Substitutions in an antibody Fv modelled against a MYND-type domain-containing protein

The starting design was an antibody Fv set against the helices and an adjoining loop of a MYND-type domain-containing protein from Agaricomycetidae. All structures and shifts in binding were computed, and none was checked by experiment. Residues are numbered sequentially along each chain.

Target: MGKITDAEEQLKKAVSVRMENGPAYDAAVSVENLGQVHEVKGDLEEARRVRLSHPADIMVCGNYDCPGETFDRSQLLACSGCQSAFYCGRACQVKDWRARHKTFCKKRT

Starting design: VH: QVQLVESGGGLVQPGGSLRLSCAASGFTLAIYDMSWVRQAPGKGLEWVSAIRIVGVFTYYADSVKGRFTISRDNSKNTLYLQMNSLRAEDTAVYYCARLYYGDSGSSTLDVWGQGTLVTVSS VL: QSALTQPASVSGSPGQSITISCTGTSSDIGGYNRVSWYQQHPGKAPKLMIYGVSNRPSGVSNRFSGSKSGNTASLTISGLQAGDEADYYCSSSKGRGTPAVFGTGTKVEIK

Here is the predicted structure of the unmutated complex.
Amino acid sequence: MGKITDAEEQLKKAVSVRMENGPAYDAAVSVENLGQVHEVKGDLEEARRVRLSHPADIMVCGNYDCPGETFDRSQLLACSGCQSAFYCGRACQVKDWRARHKTFCKKRT
Amino acid sequence: QVQLVESGGGLVQPGGSLRLSCAASGFTLAIYDMSWVRQAPGKGLEWVSAIRIVGVFTYYADSVKGRFTISRDNSKNTLYLQMNSLRAEDTAVYYCARLYYGDSGSSTLDVWGQGTLVTVSS
Amino acid sequence: QSALTQPASVSGSPGQSITISCTGTSSDIGGYNRVSWYQQHPGKAPKLMIYGVSNRPSGVSNRFSGSKSGNTASLTISGLQAGDEADYYCSSSKGRGTPAVFGTGTKVEIK
């Protein structure tokens, strides 16, 4: 049984370890995974905060099947509804919307 | 120093069940994505299943979906594969492997166990 | 989905160079930089030789190099040695590594 709280605790540990010891890509993937956990919990503001907390512009696209690798924040588009999920382009945004994000997205008021 | 060791393979009749274990040492299993890969005798490699660090996200090959369940016990540093409704075509050496994304942003299976043989035969 | 295509075997003489091809499509090899190569001796687990198309993990000889052009990835082994005799598999993944697709495998023979 994969409880979301256990997943959150494991991912916080992974972020801490990988931020300290690398590689930077593994750290970015862990940060994105933690963002997705916060989406599942309904905490879209925390999802945004976590995704933007990675030092120095090393992020991954929110679409898990994105063909790209790492990105600067400036290369990513935020979901216009929640502003909390980030994508390398509209193709990846549409793919993730249909597969996952539409279930969790909430418009910012 | 980094090692994966599989166990739990053996001979089983069609329709039977087995639980495979993969014990990790030299690293914390909980902070890696992990996979199972199998190889039928004399054949090539076939991906079977993967589990993300976020344990709610698990993935299966179509050939095993609904019959196999991947899981992990982080307190024991161990990955599992529960195999139910086994068929003759599931006969293979089963490897566990660690996913490592590396600096290039690519994903690879950088650490492999030595494998455990599962034979499904009447 | 479909296995990546590799030649069944490639042979060479000691000291020579050989190249193993791994052919996919624009939807895998052509569209992604997530190509890996594995060496497998009989009865042993696969060993990672190349990742990310052309990167060598620590401990892998610089006699092994990888590249790709279009929908075909290549592993080149220079200075062939008896210990290079093994099966070699390429792999490609879409996105962050799952699911992976493996090639059909190539047996390297030393004459």
């Amino acid at each position: 049984m994969g409880k979301i709280t256990d997943a959150e605790e494991q991912l916080k540990k992974a972020v801490s370890v990988r931020m300290e010891n690398g590689p930077a890509y593994d750290a970015a993937v862990s940060v994105e995974n933690l963002g997705q956990v916060h989406e599942v919990k309904g905490d879209l503001e925390e999802a945004r905060r976590v995704r933007l907390s990675h030092p120095a512009d090393i992020m991954v696209c929110g679409n898990y099947d994105c063909p790209g690798e790492t990105f600067d924040r400036s290369q990513l588009l935020a979901c216009s509804g929640c502003q909390s999920a980030f994508y390398c382009g509209r193709a990846c945004q549409v793919k993730d919307w249909r597969a996952r994000h539409k279930t969790f997205c909430k418009k910012r008021t | 120093q980094v090692q994966l060791v599989e166990s739990g393979g053996g001979l089983v009749q069609p329709g039977g069940s087995l639980r495979l274990s993969c014990a990790a040492s030299g690293f914390t299993l909980a902070i890696y994505d992990m996979s199972w890969v199998r190889q039928a005798p004399g054949k090539g490699l076939e991906w079977v299943s993967a589990i993300r660090i976020v344990g709610v996200f698990t993935y299966y090959a179509d050939s095993v979906k609904g019959r196999f369940t991947i899981s992990r016990d982080n307190s024991k540093n161990t990955l599992y594969l529960q195999m139910n409704s086994l068929r003759a075509e599931d006969t293979a050496v089963y490897y566990c492997a660690r996913l490592y994304y590396g600096d290039s942003g690519s994903s690879t299976l950088d650490v492999w166990g030595q494998g455990t043989l599962v034979t499904v035969s009447s | 989905q479909s296995a990546l295509t590799q030649p069944a075997s490639v042979s060479g003489s000691p000291g020579q160079s050989i190249t193993i091809s791994c052919t996919g499509t624009s939807s895998d090899i052509g569209g992604y930089n997530r190509v890996s190569w594995y060496q497998q001796h009989p009865g042993k687990a696969p060993k990672l030789m190349i990742y990310g198309v052309s990167n060598r993990p620590s401990g892998v000889s610089n006699r092994f190099s990888g590249s790709k052009s279009g929908n075909t990835a290549s592993l080149t082994i220079s200075g062939l040695q008896a210990g290079d005799e093994a099966d070699y598999y390429c792999s490609s993944s879409k996105g962050r590594g799952t699911p992976a697709v493996f090639g059909t495998g190539t047996k390297v023979e030393i004459k």

Heavy I31 and I53 rested on target A14 and L11, while heavy R52 hydrogen-bonded to target N33 and Q36. Target Y64 lay between the chains, hydrogen-bonded to heavy D33 and Y101 and flanked by heavy R52 and light R96. Light Y32 and R34 met the same loop around target P67.

The first variant combined heavy T28->S, heavy I53->L and light R96->K. T28 had no steady contact and I53 touched target L11. R96 lay against target Y25, V29, V60 and Y64, hydrogen-bonding to the backbones of C61 and Y64. The variant ranked lower and could not be placed reliably. Lysine keeps the charge but lacks arginine's flat guanidinium group, one possible explanation.

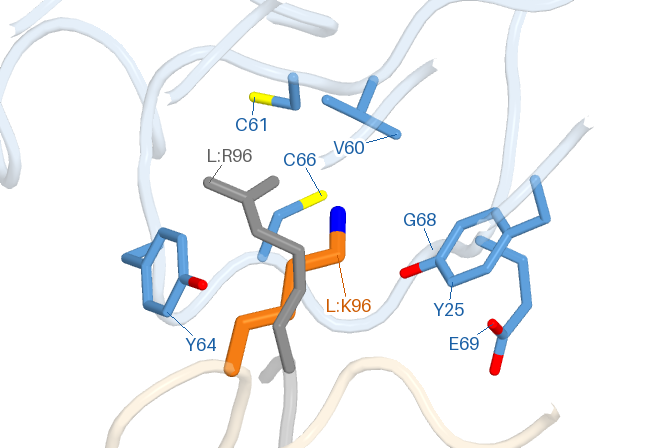
Light R96->K near target Y25, C61 and Y64, with the old side chain gray, the new one orange and target residues blue. Only one of the repeated predictions is pictured each time, with dashes for its possible hydrogen bonds; the text goes by what most predictions agree on, which may be fewer bonds.

Heavy R52->F was paired with heavy Y100->N. R52 had bonded to target N33 and Q36 and leaned on Y64, whereas Y100 only grazed target P23 and D26. The calculation disfavored the pair and left its position uncertain. Phenylalanine cannot hydrogen-bond to those amides, which may have contributed.

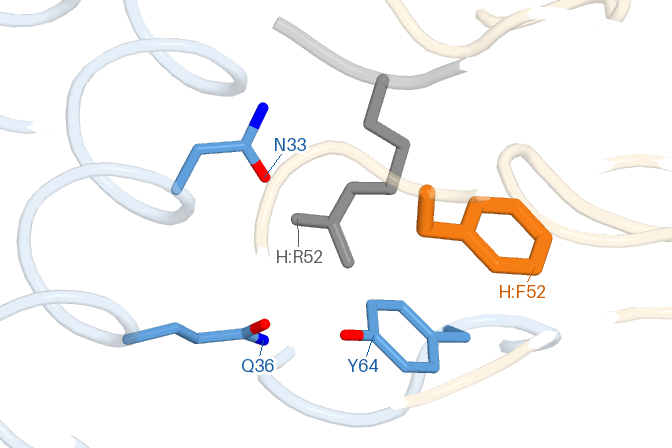
Heavy R52->F with target N33, Q36 and Y64.

Light G95->M and R96->F altered neighbors in CDR-L3, where G95 skimmed target Y64, D65 and C66 and R96 held the target loop. They were predicted to destabilize the complex, and no dependable arrangement emerged. An aromatic ring offers packing but presumably could not replace the bond to the target C61 backbone.

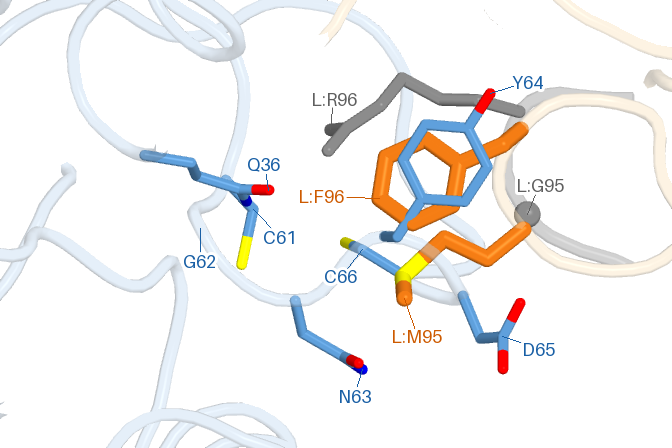
Light R96->F and G95->M, superimposed on the baseline, beside target C61 through C66.

Light G95->A and R96->I placed smaller side chains at the same two sites beside target Y64. This variant ranked below the baseline, also without a clear binding mode. Isoleucine lacks arginine's reach, and even alanine may restrict a turn that glycine permits.

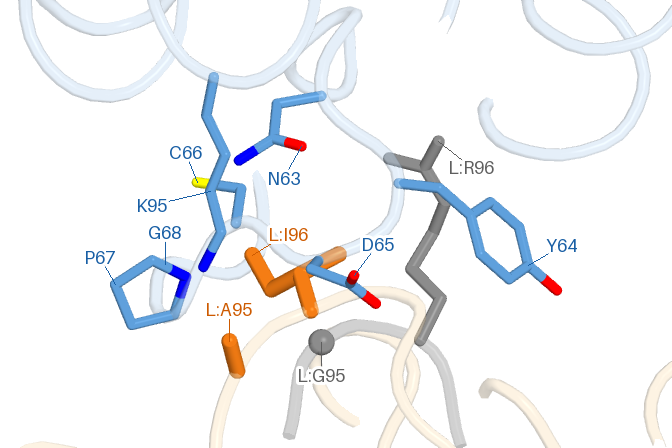
Light R96->I and G95->A, superimposed on the baseline, near target Y64, D65 and C66.

Light N33->H, at a residue that brushed target E69, accompanied light R96->L at the contact with target Y25, V29 and Y64. The combination was disfavored, with its placement unresolved. Like the other replacements of R96, leucine removed the guanidinium group, suggesting that hydrophobic contact alone was insufficient.

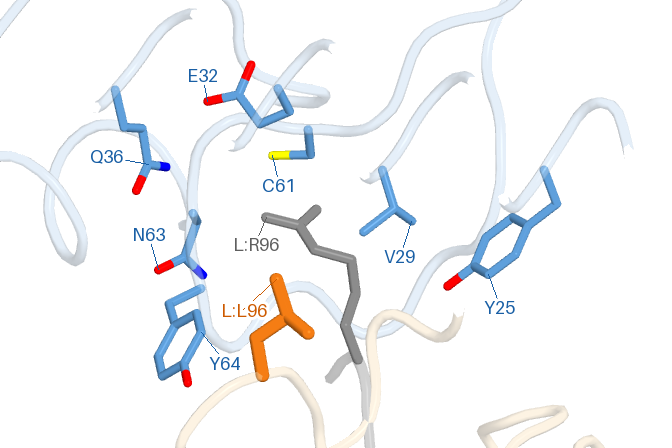
Light R96->L among target Y25, V29, C61 and Y64.

Heavy I31->Y and I53->V changed the residues resting on target A14 and L11, respectively. The calculation strongly favored this variant, which became the baseline. Y31 covered target K13 as well as A14, and its backbone hydrogen-bonded to target R18. V53 kept the L11 contact, and heavy F57 now reached target V40. The broad ring and the shorter valine may together have seated the heavy chain more closely on the helices, but their contributions were not separated.

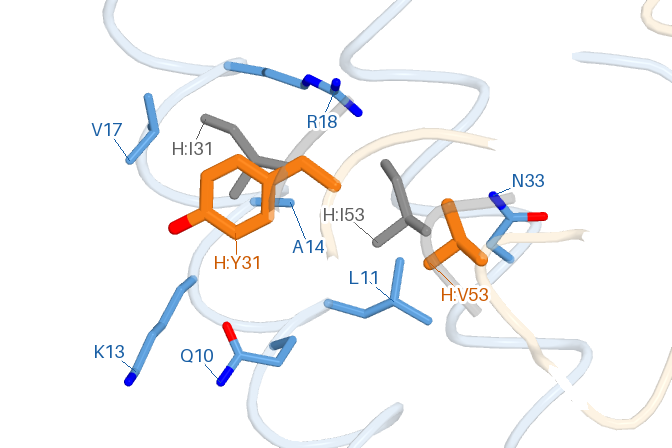
Heavy I31->Y and I53->V with target L11, K13, A14 and R18.

Heavy Y31->M and R52->L were then introduced. Y31 lay on target K13 and A14, and R52, bonded to target N33 and Q36, sat near the like charge of target R100. The variant ranked far lower and gave no trustworthy model. Any relief of repulsion was perhaps outweighed by losing the ring and the amide bonds.

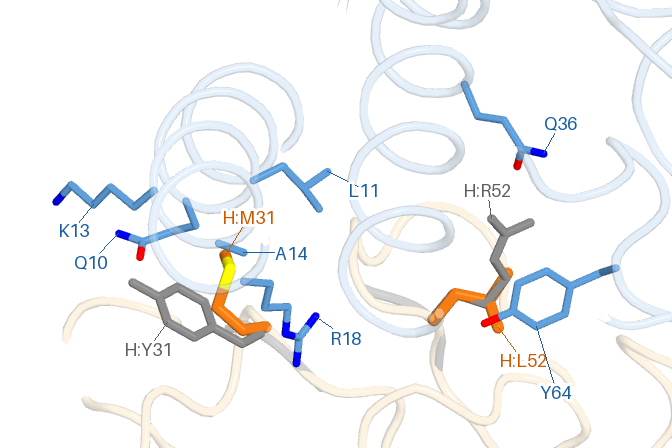
Heavy Y31->M and R52->L, superimposed on the baseline, near target K13, A14, Q36 and Y64.

Heavy R52->K conserved the charge facing target N33 and Q36, while light G95->E added an acid where glycine skimmed target Y64 through C66. Marked destabilization was predicted, and the orientation was uncertain. Lysine may bridge two amides less well, and glutamate could be repelled by target D65.

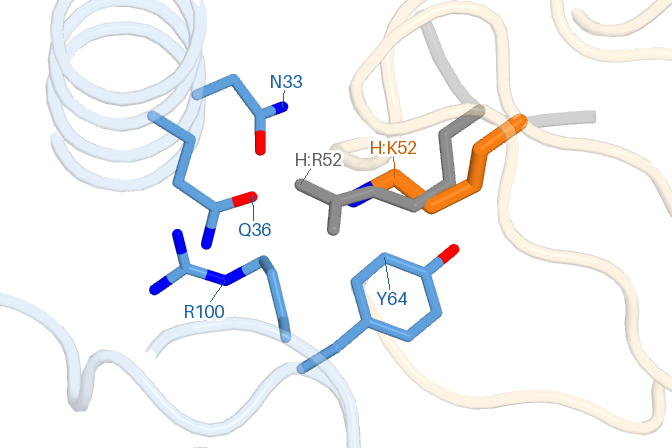
Heavy R52->K with target N33, Q36, Y64 and R100.

Heavy S104->N and light G95->L enlarged two residues with only glancing contacts, to target E69 and to target Y64 through C66, respectively. They were strongly disfavored and yielded no settled complex. Together with the other G95 variants, this suggested little tolerance for a side chain there, although G95 was never changed alone.

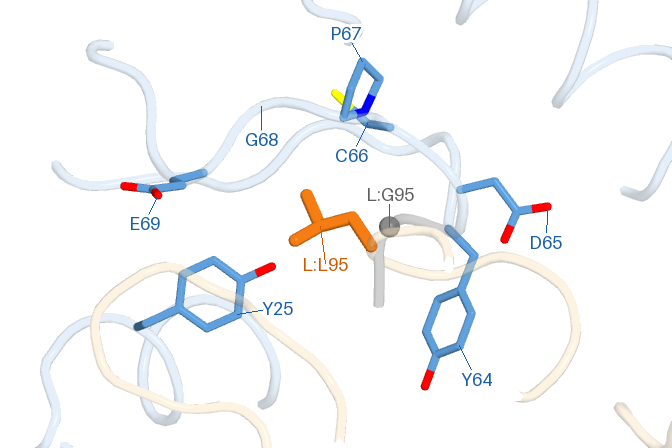
Light G95->L, superimposed on the baseline, beside target Y64 through E69.

Another variant carried heavy V56->I, light K94->E and light P99->K. V56 just reached target V40, K94 lay against target D65, and P99 had no steady partner. It was predicted to stabilize the complex, and all three substitutions were carried forward. I56 packed against V40, E94 kept only a faint contact with D65, and K99 found no partner. Light T98 gained target Y64, while light R96 lost target Y25. Isoleucine's extra carbon plausibly improved hydrophobic packing, though its effect was not isolated.

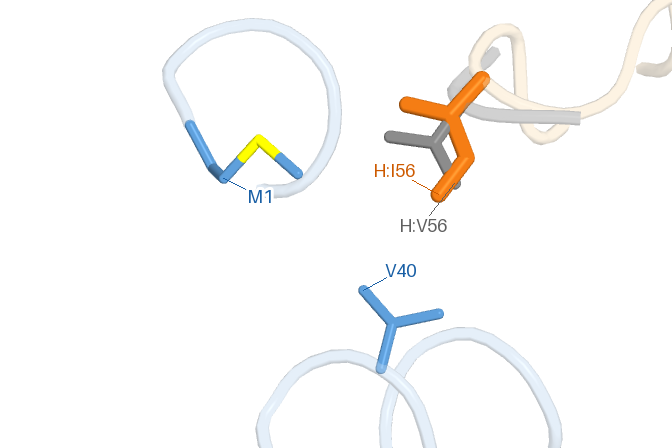
Heavy V56->I with target M1 and V40.

Heavy F57->M, heavy D103->E and light R34->I followed. F57 lay against target V40, R100 and F104, D103 grazed target P23, and R34 rested on target P67. The set ranked far below the baseline and could not be positioned with confidence. Loss of the ring or of arginine's reach toward the loop could have been responsible.

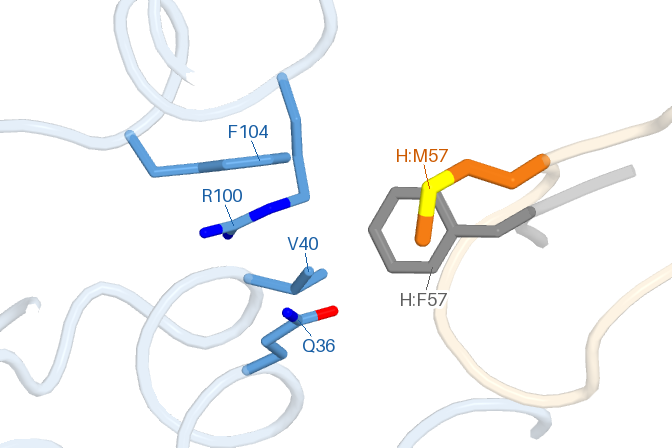
Heavy F57->M with target Q36, V40, R100 and F104.

Heavy Y31->L, V54->I and F57->W all fell at established contacts: Y31 on target K13 and A14, V54 on target N33 and V37, and F57 on target V40, R100 and F104. The calculation disfavored them. L31 touched target Q10 and A14, but the K13 contact and the R18 bond were gone. I54 and W57 each added target Q36, and light R96 regained target Y25. The losses at position 31 may have outweighed these gains, or the larger residues may have crowded Q36.

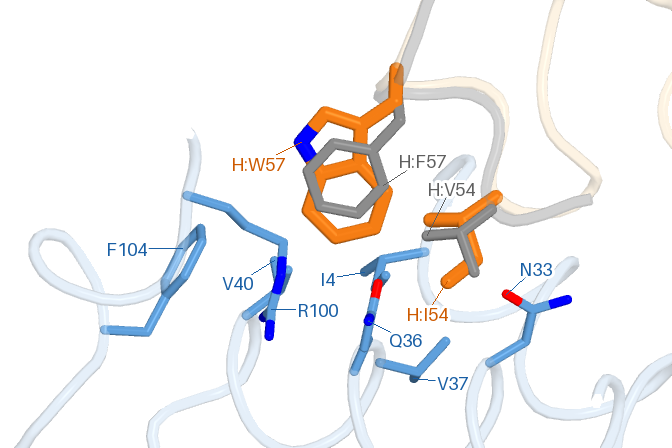
Heavy V54->I and F57->W near target N33, Q36, V37, V40 and R100.

Heavy F57->Y added a hydroxyl to the ring on target V40, R100 and F104, and light E94->K restored lysine where glutamate grazed target D65. This variant ranked higher and became the baseline. Y57 retained only R100, while K94 again lay against D65. Heavy I56 gained target K3, light Y32 bonded to the D65 backbone, and light R96 packed on target Y25, although light T98 left target Y64. Lysine probably suited the acidic D65 better, implying that the earlier gain came despite E94. The contacts offered no clear reason to prefer Y57.

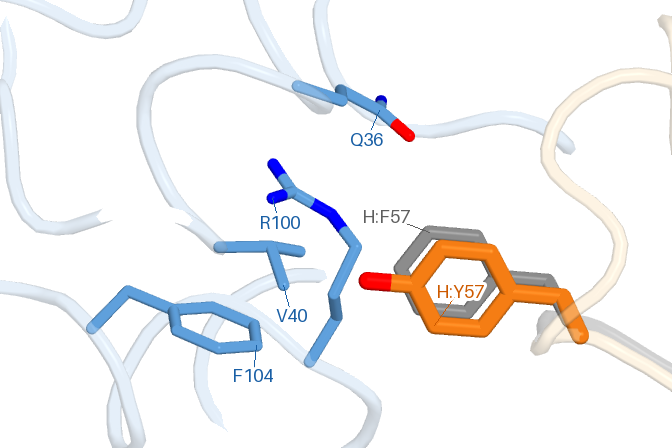
Heavy F57->Y with target Q36, V40, R100 and F104.

Heavy R52->A and Y101->R replaced two residues touching target Y64. R52 also bonded to target N33 and Q36, and Y101 bonded to Y64 while covering target Y25 and V29. The pair was predicted to destabilize the complex substantially, and the Fv adopted a different orientation. A52 kept only Y64, while R101 moved to target A7, Q10 and L11, with a backbone hydrogen bond to Q10. The original residues had probably helped fix the orientation.

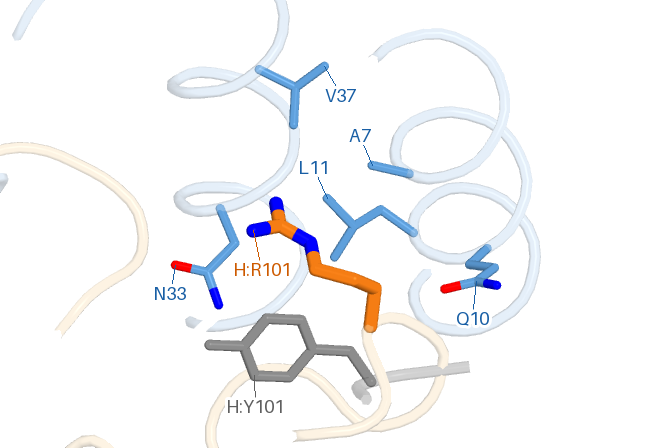
Heavy Y101->R, with the two designs superimposed, near target A7, Q10 and L11.

Heavy Y32->F and Y100->F removed hydroxyls from rings that grazed the target, Y32 at R18 and Y100 at P23 and D26. The variant ranked lower. F32 still brushed R18 and F100 only D26. Heavy I56 lost target K3 and light K94 lost target D65, while light T98 regained target Y64. The hydroxyls may have suited these charged surroundings, but the contacts did not establish a cause.

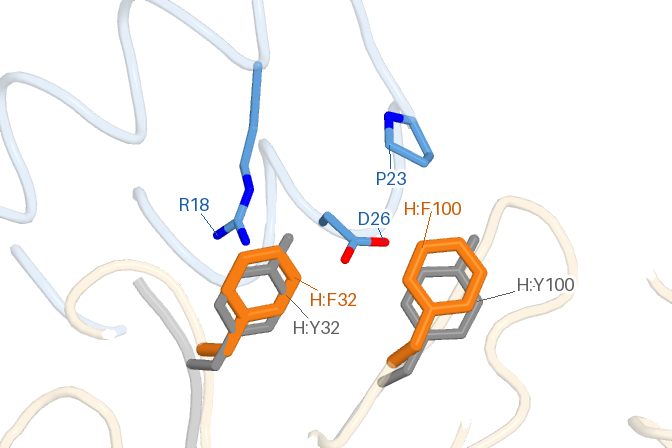
Heavy Y100->F and Y32->F with target R18, P23 and D26.

The best design therefore carried heavy I31->Y, I53->V, V56->I and F57->Y, with light P99->K. It ranked far above the start, and its interface was predicted with confidence.

Final design: VH: QVQLVESGGGLVQPGGSLRLSCAASGFTLAYYDMSWVRQAPGKGLEWVSAIRVVGIYTYYADSVKGRFTISRDNSKNTLYLQMNSLRAEDTAVYYCARLYYGDSGSSTLDVWGQGTLVTVSS VL: QSALTQPASVSGSPGQSITISCTGTSSDIGGYNRVSWYQQHPGKAPKLMIYGVSNRPSGVSNRFSGSKSGNTASLTISGLQAGDEADYYCSSSKGRGTKAVFGTGTKVEIK

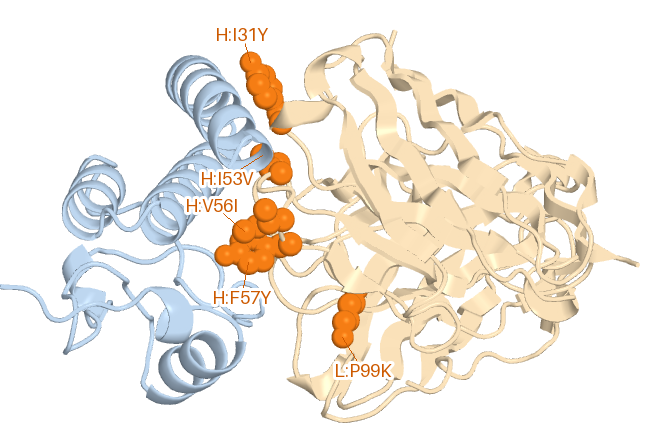
The whole final complex, with the target pale blue, the binder pale orange and side chains differing from the start as orange spheres.

Overall, the predictions favored enclosing target Y64 with heavy D33, R52 and Y101 and light R96, the two arginines supplying both packing and hydrogen bonds. Along the helices, they favored tyrosine at heavy 31 over target K13 and A14, valines at heavy 53 and 54 against L11 and V37, isoleucine at heavy 56 against V40, and tyrosine at heavy 57 beside R100. Near target D65 and P67, they favored light K94, G95 and R34. The changes to avoid were replacing heavy R52 or light R96, adding a side chain at light 95, and removing the rings at heavy 31, 57 or 101. Because every variant combined substitutions, each single-position preference remained an inference.